The target was a nonstructural protein from an unclassified member of the Microviridae. Its binding site combined a strand, two short helical stretches and a loop, and the binder was a nanobody of 118 residues. All structures and binding effects described here were predicted by computer, and none was measured in a laboratory.

Target sequence: MVLHGYSVFDRKALVYHAPWFAVSDGAAARSFADLATDPNTSVGRHPGDYVLFLVADWDDTAGVVVPIHPALHVVDALSLVPQRQPDFFSGTDDLTRAATNRNGKEVI

Starting nanobody sequence: QVQLVESGGGLVQAGGSLRLSCAASGSTSGISYMGWYRQAPGKERELVAAIFFRDGSTYYADSVKGRFTISRDNAKNTVYLQMNSLKPEDTAVYYCAAYKSPNIDGYWGQGTQVTVSS

The two are predicted to dock like this:
Amino acid sequence: MVLHGYSVFDRKALVYHAPWFAVSDGAAARSFADLATDPNTSVGRHPGDYVLFLVADWDDTAGVVVPIHPALHVVDALSLVPQRQPDFFSGTDDLTRAATNRNGKEVI
Amino acid sequence: QVQLVESGGGLVQAGGSLRLSCAASGSTSGISYMGWYRQAPGKERELVAAIFFRDGSTYYADSVKGRFTISRDNAKNTVYLQMNSLKPEDTAVYYCAAYKSPNIDGYWGQGTQVTVSS
């Protein structure tokens, strides 16, 4: 069985969490979705801060971890959780939260 | 600059089936996955299904698992959503989305209405 290494990246702390192995991007995304919908996890409380990356392959012939660098984007936690679409305004989005996490398609 | 064109929506009775299509064109190299989202009025937008281009694996929301199937035409950047055993709760606007790596910006289609009558 071929395994791949996945890591959850915290884009606020700029840290990749300890990786785990899964058989596919879909399997890893399912595990990540379980975290993103669990309010007892930081991913669930702050899904805008977390991204799933593919960071390694497991070479089961040589018994080694083969790094994938740069890491390959798999999916954002926000893509996996239900989200209410805001209306035409981003609310009273204040100067303290310049548009960094508005509706995904924003520039700047 | 990816353009997404959805088709296949419509009105169907509960228990029926529909097949949605989404064709991607333009600068399609680097698309990492494509998926279908849906949103009913007053409800949150949710990811319904995704297909990951690197390995062909899939993701399904629990509410549609076993009833919906996402697939990809390997010769084209076209994805399909086969929706079987439709329920009134599946009524929504369905949006095709594509994401390119390393950018995490999503590209979205115009949406196609699916209405399931009881």
């Amino acid at each position: 069985m071929v395994l791949h290494g996945y890591s959850v990246f915290d884009r606020k702390a700029l840290v990749y969490h300890a990786p785990w192995f899964a058989v596919s991007d879909g399997a890893a995304a399912r595990s990540f979705a379980d975290l993103a919908t669990d309010p007892n996890t930081s991913v669930g409380r702050h899904p805008g801060d977390y991204v799933l990356f593919l960071v390694a392959d497991w070479d089961d012939t040589a018994g080694v971890v083969v790094p994938i660098h740069p890491a390959l984007h798999v999916v954002d936690a926000l893509s996996l959780v239900p989200q209410r679409q805001p209306d035409f305004f981003s609310g009273t989005d204040d100067l303290t939260r310049a548009a960094t996490n508005r509706n995904g398609k924003e520039v700047i | 600059q990816v353009q997404l064109v959805e088709s296949g929506g419509g009105l169907v009775q509960a228990g029926g089936s529909l097949r949605l299509s989404c064709a991607a064109s333009g600068s399609t190299s680097g698309i990492s996955y494509m998926g279908w989202y849906r949103q009913a009025p007053g409800k949150e937008r949710e990811l319904v299904a995704a297909i990951f281009f690197r390995d062909g694996s899939t993701y399904y929301a629990d509410s549609v698992k076993g009833r919906f199937t996402i697939s990809r035409d390997n010769a084209k950047n076209t994805v399909y959503l086969q929706m079987n055993s439709l329920k009134p709760e599946d009524t929504a606007v369905y949006y095709c989305a594509a994401y390119k790596s390393p950018n995490i910006d999503g590209y979205w289609g115009q949406g196609t209405q699916v209405t399931v009558s009881s």

Residues are numbered sequentially along each chain, without an antibody numbering scheme. At the start, the nanobody's CDR2 faced the target helix running from D25 to A33. CDR1 and CDR3 met the target strand around H73 to V75, while framework residues lay along target S79 and the loop from P82 to R84. Every substitution was made in the nanobody, on the best design so far, called the template.

Trial 1 made F52T in CDR2, where the phenylalanine ring rested against target D25, G26, A29 and V74. The substitution was predicted to be severely damaging. The model could not place the variant reliably, probably because threonine is too short to bridge the helix and strand.

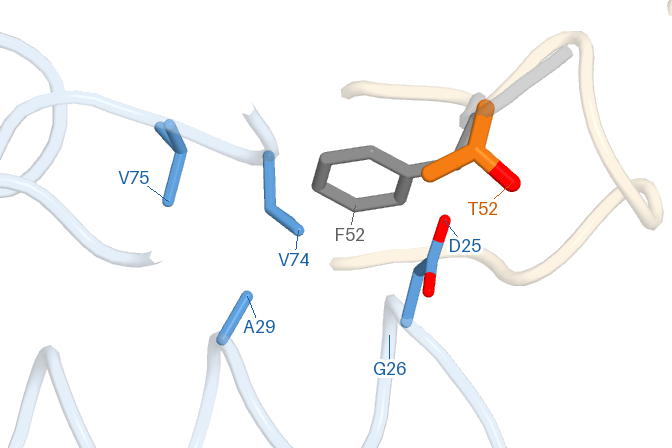
F52T is overlaid on the template's pose near target D25, G26, A29 and V74, with the old side chain gray, the new one orange and target residues blue. Dashes in these pictures mark polar contacts in a single prediction; the description keeps to bonds found in a majority of the models.

Trial 2 combined S57Y and Y59V in CDR2. S57 hydrogen-bonded to the backbone of target G26, and Y59 lay against target R30, A33 and L80. By the model, this variant was far less likely to bind. No dependable complex emerged, and either crowding at 57 or the lost ring at 59 could have been responsible.

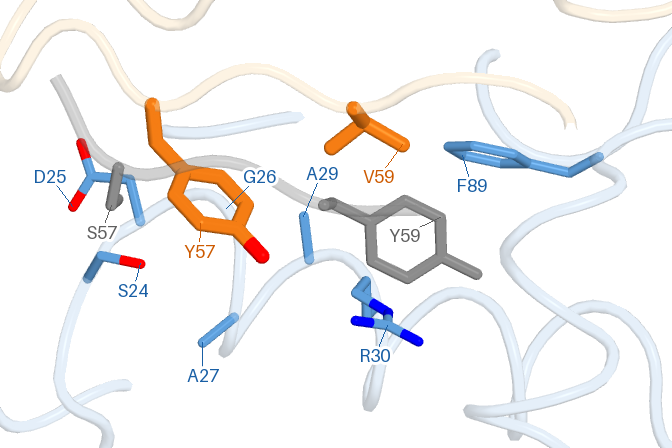
S57Y and Y59V are shown with target D25, G26, A29 and R30.

Trial 3 made S57L alone, replacing the serine bonded to the target G26 backbone. This was expected to reduce affinity sharply, and the binding geometry was uncertain. Leucine is bulkier and has no hydroxyl, which suggested that a position so close to the target backbone needed a small, polar side chain.

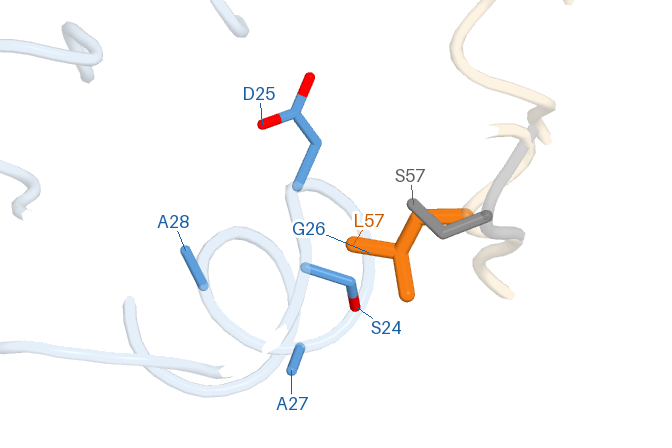
S57L is overlaid on the template's pose beside target S24, D25 and G26.

Trial 4 paired F52R with R54Y in CDR2. F52 spanned the target helix and V74, while R54 formed a salt bridge with target D25, hydrogen-bonded to target Y6 and touched target L54. The pair was predicted to be very damaging and yielded no trustworthy pose. Putting a charge on a largely nonpolar patch and removing a salt bridge were both plausible causes.

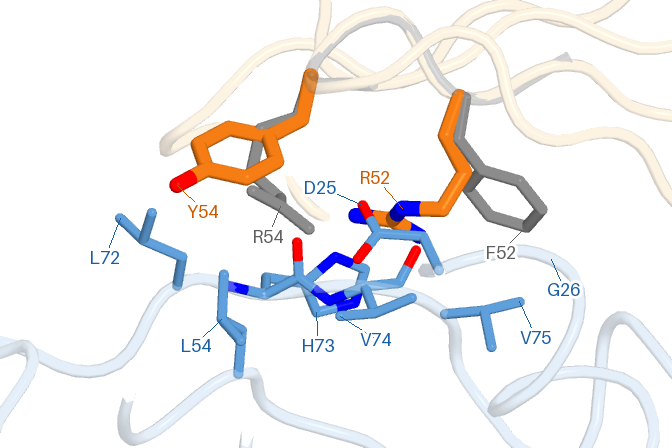
F52R and R54Y are overlaid on the template's pose near target D25, G26, L54 and V74.

Trial 5 made Y107K at a CDR3 position with no persistent target contact. It was predicted to be tolerated, with little change, and was not carried forward. The pose moved, but lysine found no lasting partner either, which probably explained the indifference.

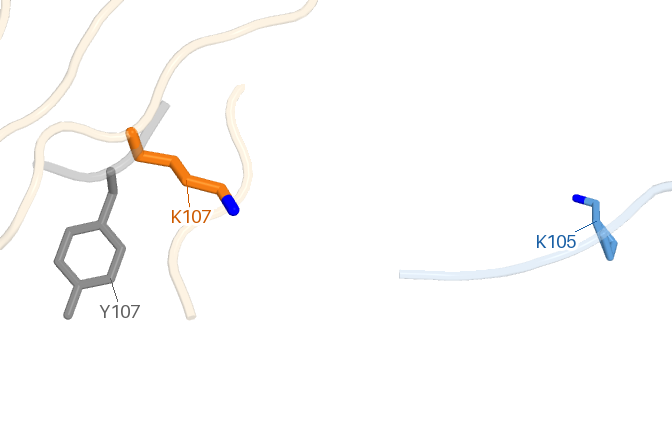
Y107K is shown with target K105.

Trial 6 made Y99F in CDR3, where the tyrosine only grazed target S79. The substitution was predicted to be advantageous, and the variant became the template. Phenylalanine also just brushed S79, but the pose shifted: nanobody L47 met target L80, P102 met target V51, and N103 formed a backbone hydrogen bond with target D76. The gain may have come from this repositioning, since the local contact did not explain it.

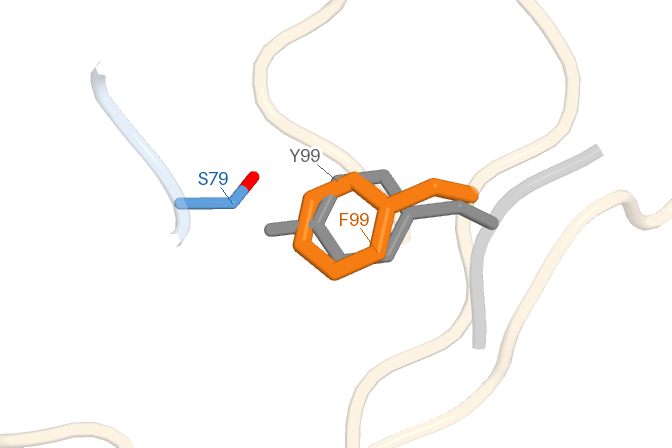
Y99F is shown beside target S79.

Trial 7 made D55E in CDR2. The aspartate touched target D25 and hydrogen-bonded to its backbone, despite their like charges. A large drop in affinity was expected. Glutamate kept the same interactions, but the pose moved and nanobody P102 lost touch with target V51 and H73. The extra methylene may have displaced the binder enough to disturb CDR3.

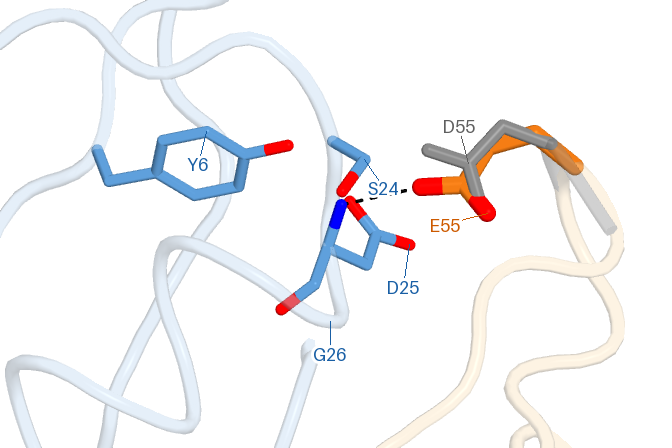
D55E is shown with target Y6, S24, D25 and G26.

Trial 8 combined Y33I in CDR1 with R54W in CDR2. Y33 contacted target V74 and V75 and hydrogen-bonded to target S79, while R54 paired with target D25 and touched target L54. The model rated this variant much less likely to bind and settled on no reliable arrangement. Losing the salt bridge may have mattered, but the two substitutions could not be separated.

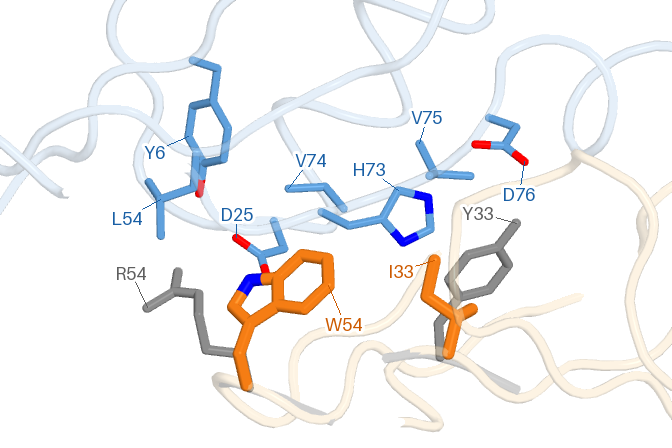
Y33I and R54W are overlaid on the template's pose near target D25, L54, V74 and V75.

Trial 9 made F52S, replacing the ring that covered target D25, G26, A29 and V74. This was predicted to be highly damaging, and the complex could not be modelled with confidence. Together with F52T, it suggested that a small hydroxyl side chain could not stand in for a broad nonpolar surface.

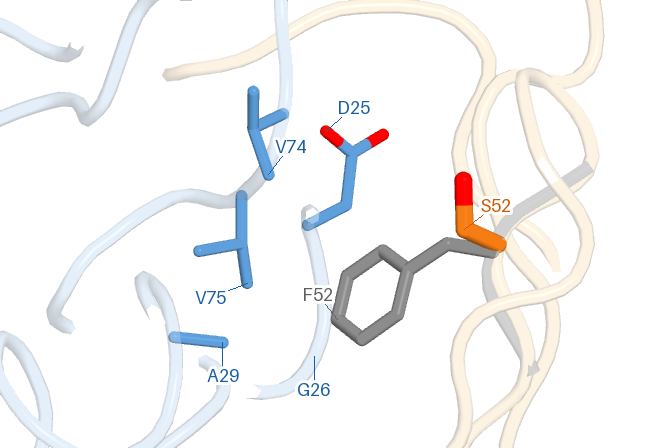
F52S is overlaid on the template's pose near target D25, G26, A29 and V74.

Trial 10 paired S32N with Y33M in CDR1. S32 hydrogen-bonded to target H73, and Y33 reached target V74, V75 and S79. The pair was expected to enhance affinity, and both substitutions entered the template. N32 bonded to both the side chain and backbone of H73, while M33 rested on V75. In the shifted pose, nanobody F99 settled against target S79 and S101 against target H73, although the P102 contact with target V51 and the N103 bond to target D76 disappeared. An amide suits an exposed strand backbone and flexible methionine suits a valine, but neither could be credited alone.

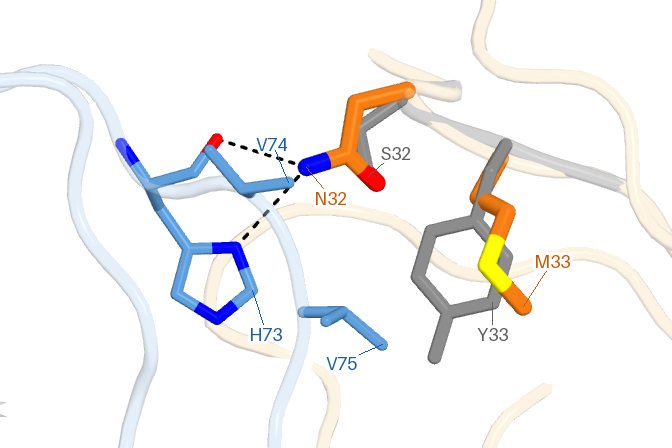
S32N and Y33M are shown by target H73, V74 and V75, with the old binder overlaid on the new pose.

Trial 11 made D55R, reversing the charge of the residue bonded to the target D25 backbone. The model judged binding far less likely and offered no credible pose. Opposite charges might have attracted, but both glutamate and arginine had now fared badly here, so short length probably mattered more than charge.

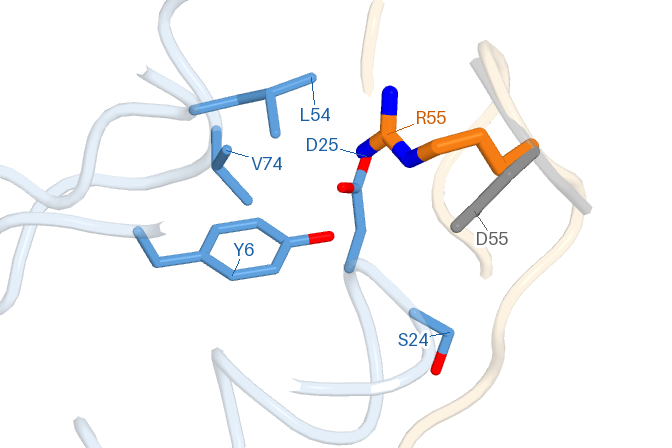
D55R is overlaid on the template's pose near target Y6, S24 and D25.

Trial 12 made I104N in CDR3, where isoleucine by now leaned on target D76. This variant was more likely to bind, by the model, and became the template. N104 touched target H73 and D76 and hydrogen-bonded to the D76 backbone and to target S79. As the pose adjusted, nanobody F52 reached target V75 and S101 bonded to target H73, while N32 lost a bond to target H73 and R45 left target Q85. The amide probably satisfied polar groups that isoleucine could only cover.

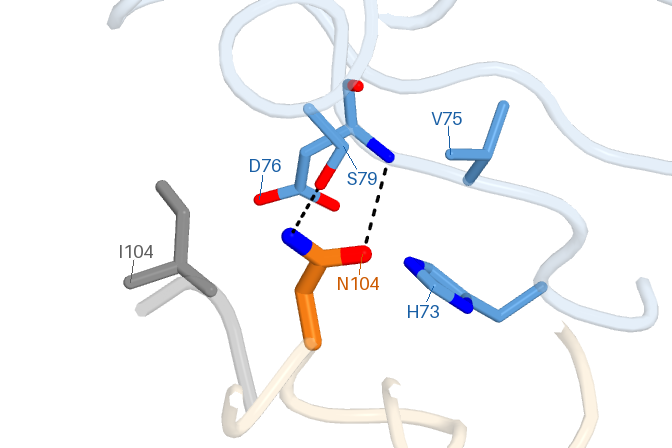
I104N is shown near target H73, D76 and S79, with the old binder overlaid on the new pose.

Trial 13 combined N32F in CDR1 with S101E in CDR3. N32 bonded to the target V74 backbone, and S101 to the backbone and side chain of target H73. Affinity was expected to fall. F32 lay against H73 and V74, and E101 still bonded to H73, but neither kept its backbone bond. The pose moved, nanobody P102 and N104 left H73, and N104 lost its bond to target D76. The larger side chains may together have disrupted the hydrogen bonding along the strand.

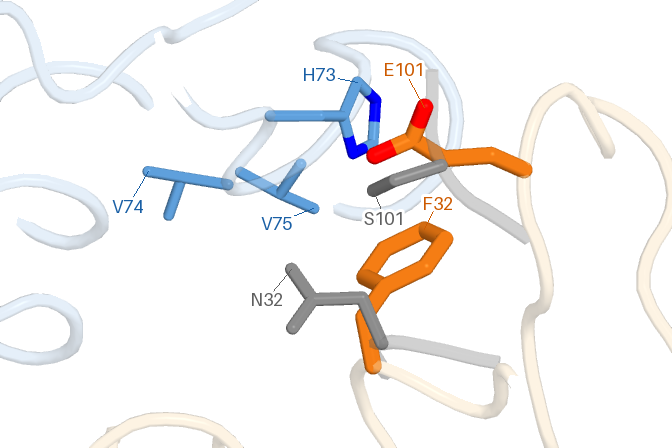
N32F and S101E are shown with target H73, V74 and V75.

Trial 14 made F99Y, restoring the hydroxyl to the CDR3 ring that sat against target S79. The reversal was predicted to be tolerated, with no clear gain, so the template kept F99. Tyrosine held the same contact in a shifted pose. The earlier advantage of phenylalanine therefore seemed to depend on the surrounding residues.

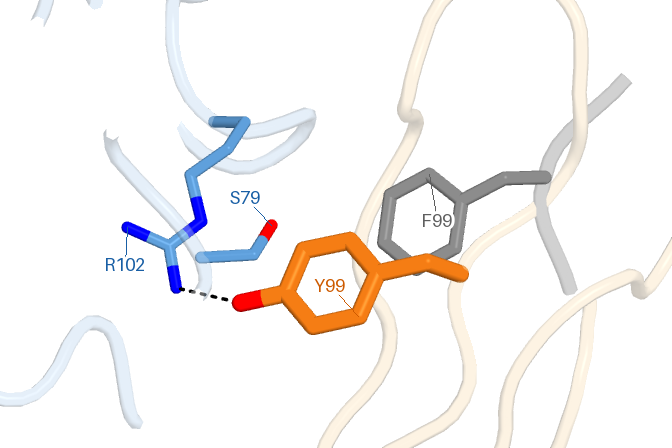
F99Y is shown with target S79 and R102.

Trial 15 paired N32P in CDR1 with Y59T in CDR2. N32 bonded to the target V74 backbone, and Y59 covered target R30 and A33. The combination was predicted to be damaging. P32 only skimmed target H73 and V74, and T59 touched target G26 instead of R30 and A33. With the pose displaced, nanobody E44 left target R84 and P102 left target H73. Proline cannot donate a hydrogen bond and threonine lacks tyrosine's reach, so either could have contributed.

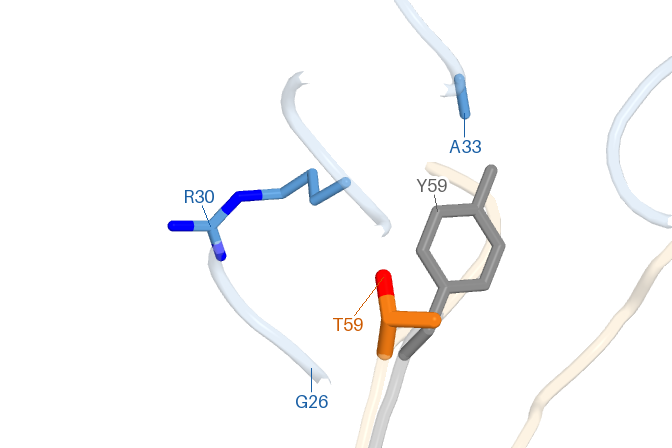
Y59T is shown with target G26, R30 and A33.

Trial 16 combined M33Y in CDR1 with R54I in CDR2. M33 rested on target V75, while R54 paired with target D25 and touched target L54. This was expected to reduce affinity greatly. Y33 kept V75 and bonded to target S79, but I54 touched only target L72. The pose changed, giving nanobody N32 a bond to target H73 while separating F52 from target V75, F99 from target S79 and P102 from target H73. Since earlier templates had accommodated Y33, the lost salt bridge was the likelier cause, though it was not isolated.

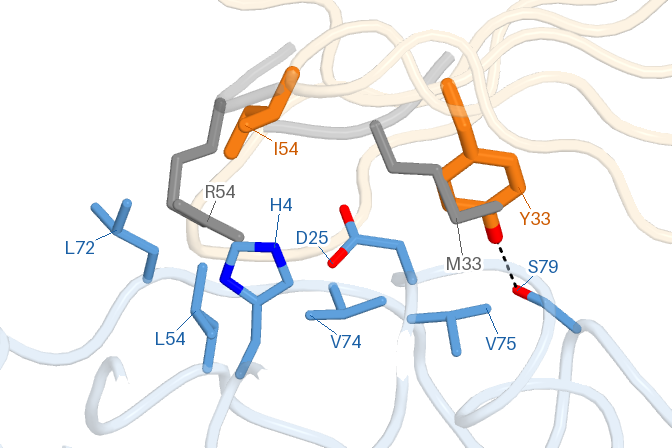
M33Y and R54I are shown with target D25, L54, L72, V75 and S79.

The best design overall came from trial 12 and carried S32N, Y33M, Y99F and I104N. Its interface was modelled with confidence, and it was predicted to be far more likely to bind than the starting nanobody.

Final nanobody sequence: QVQLVESGGGLVQAGGSLRLSCAASGSTSGINMMGWYRQAPGKERELVAAIFFRDGSTYYADSVKGRFTISRDNAKNTVYLQMNSLKPEDTAVYYCAAFKSPNNDGYWGQGTQVTVSS

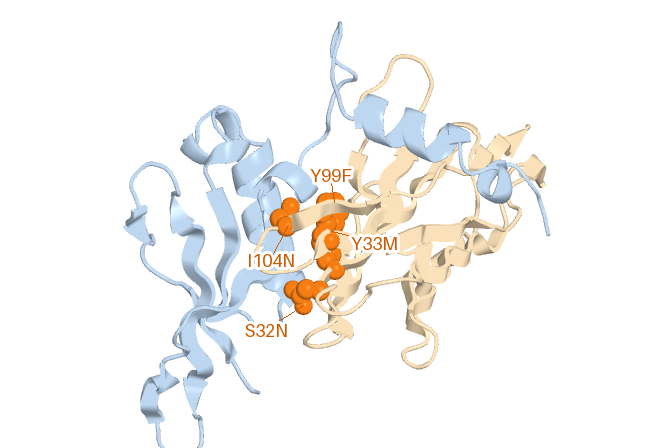
The whole final complex is shown with the target pale blue, the binder pale orange and side chains that differ from the start as orange spheres.

Against the target helix, the predictions favored keeping CDR2 intact: a large nonpolar ring at 52, a short aspartate at 55 and a small polar serine at 57. They also favored arginine at 54 beside target D25 and tyrosine at 59 over target R30 and A33, although those positions were only changed in pairs. Along the target strand, they favored compact hydrogen-bonding side chains, most clearly asparagine at 104, with support from paired substitutions for N32 and S101, and for M33 against target V75. Either phenylalanine or tyrosine served at 99 in the final setting, and framework E44, R45 and L47, which were never varied, lay along target L80 to R84. The changes to avoid, by the model, were shrinking 52, enlarging 55 or 57, and combinations that gave up the D25 salt bridge or the hydrogen bonds to the strand's backbone.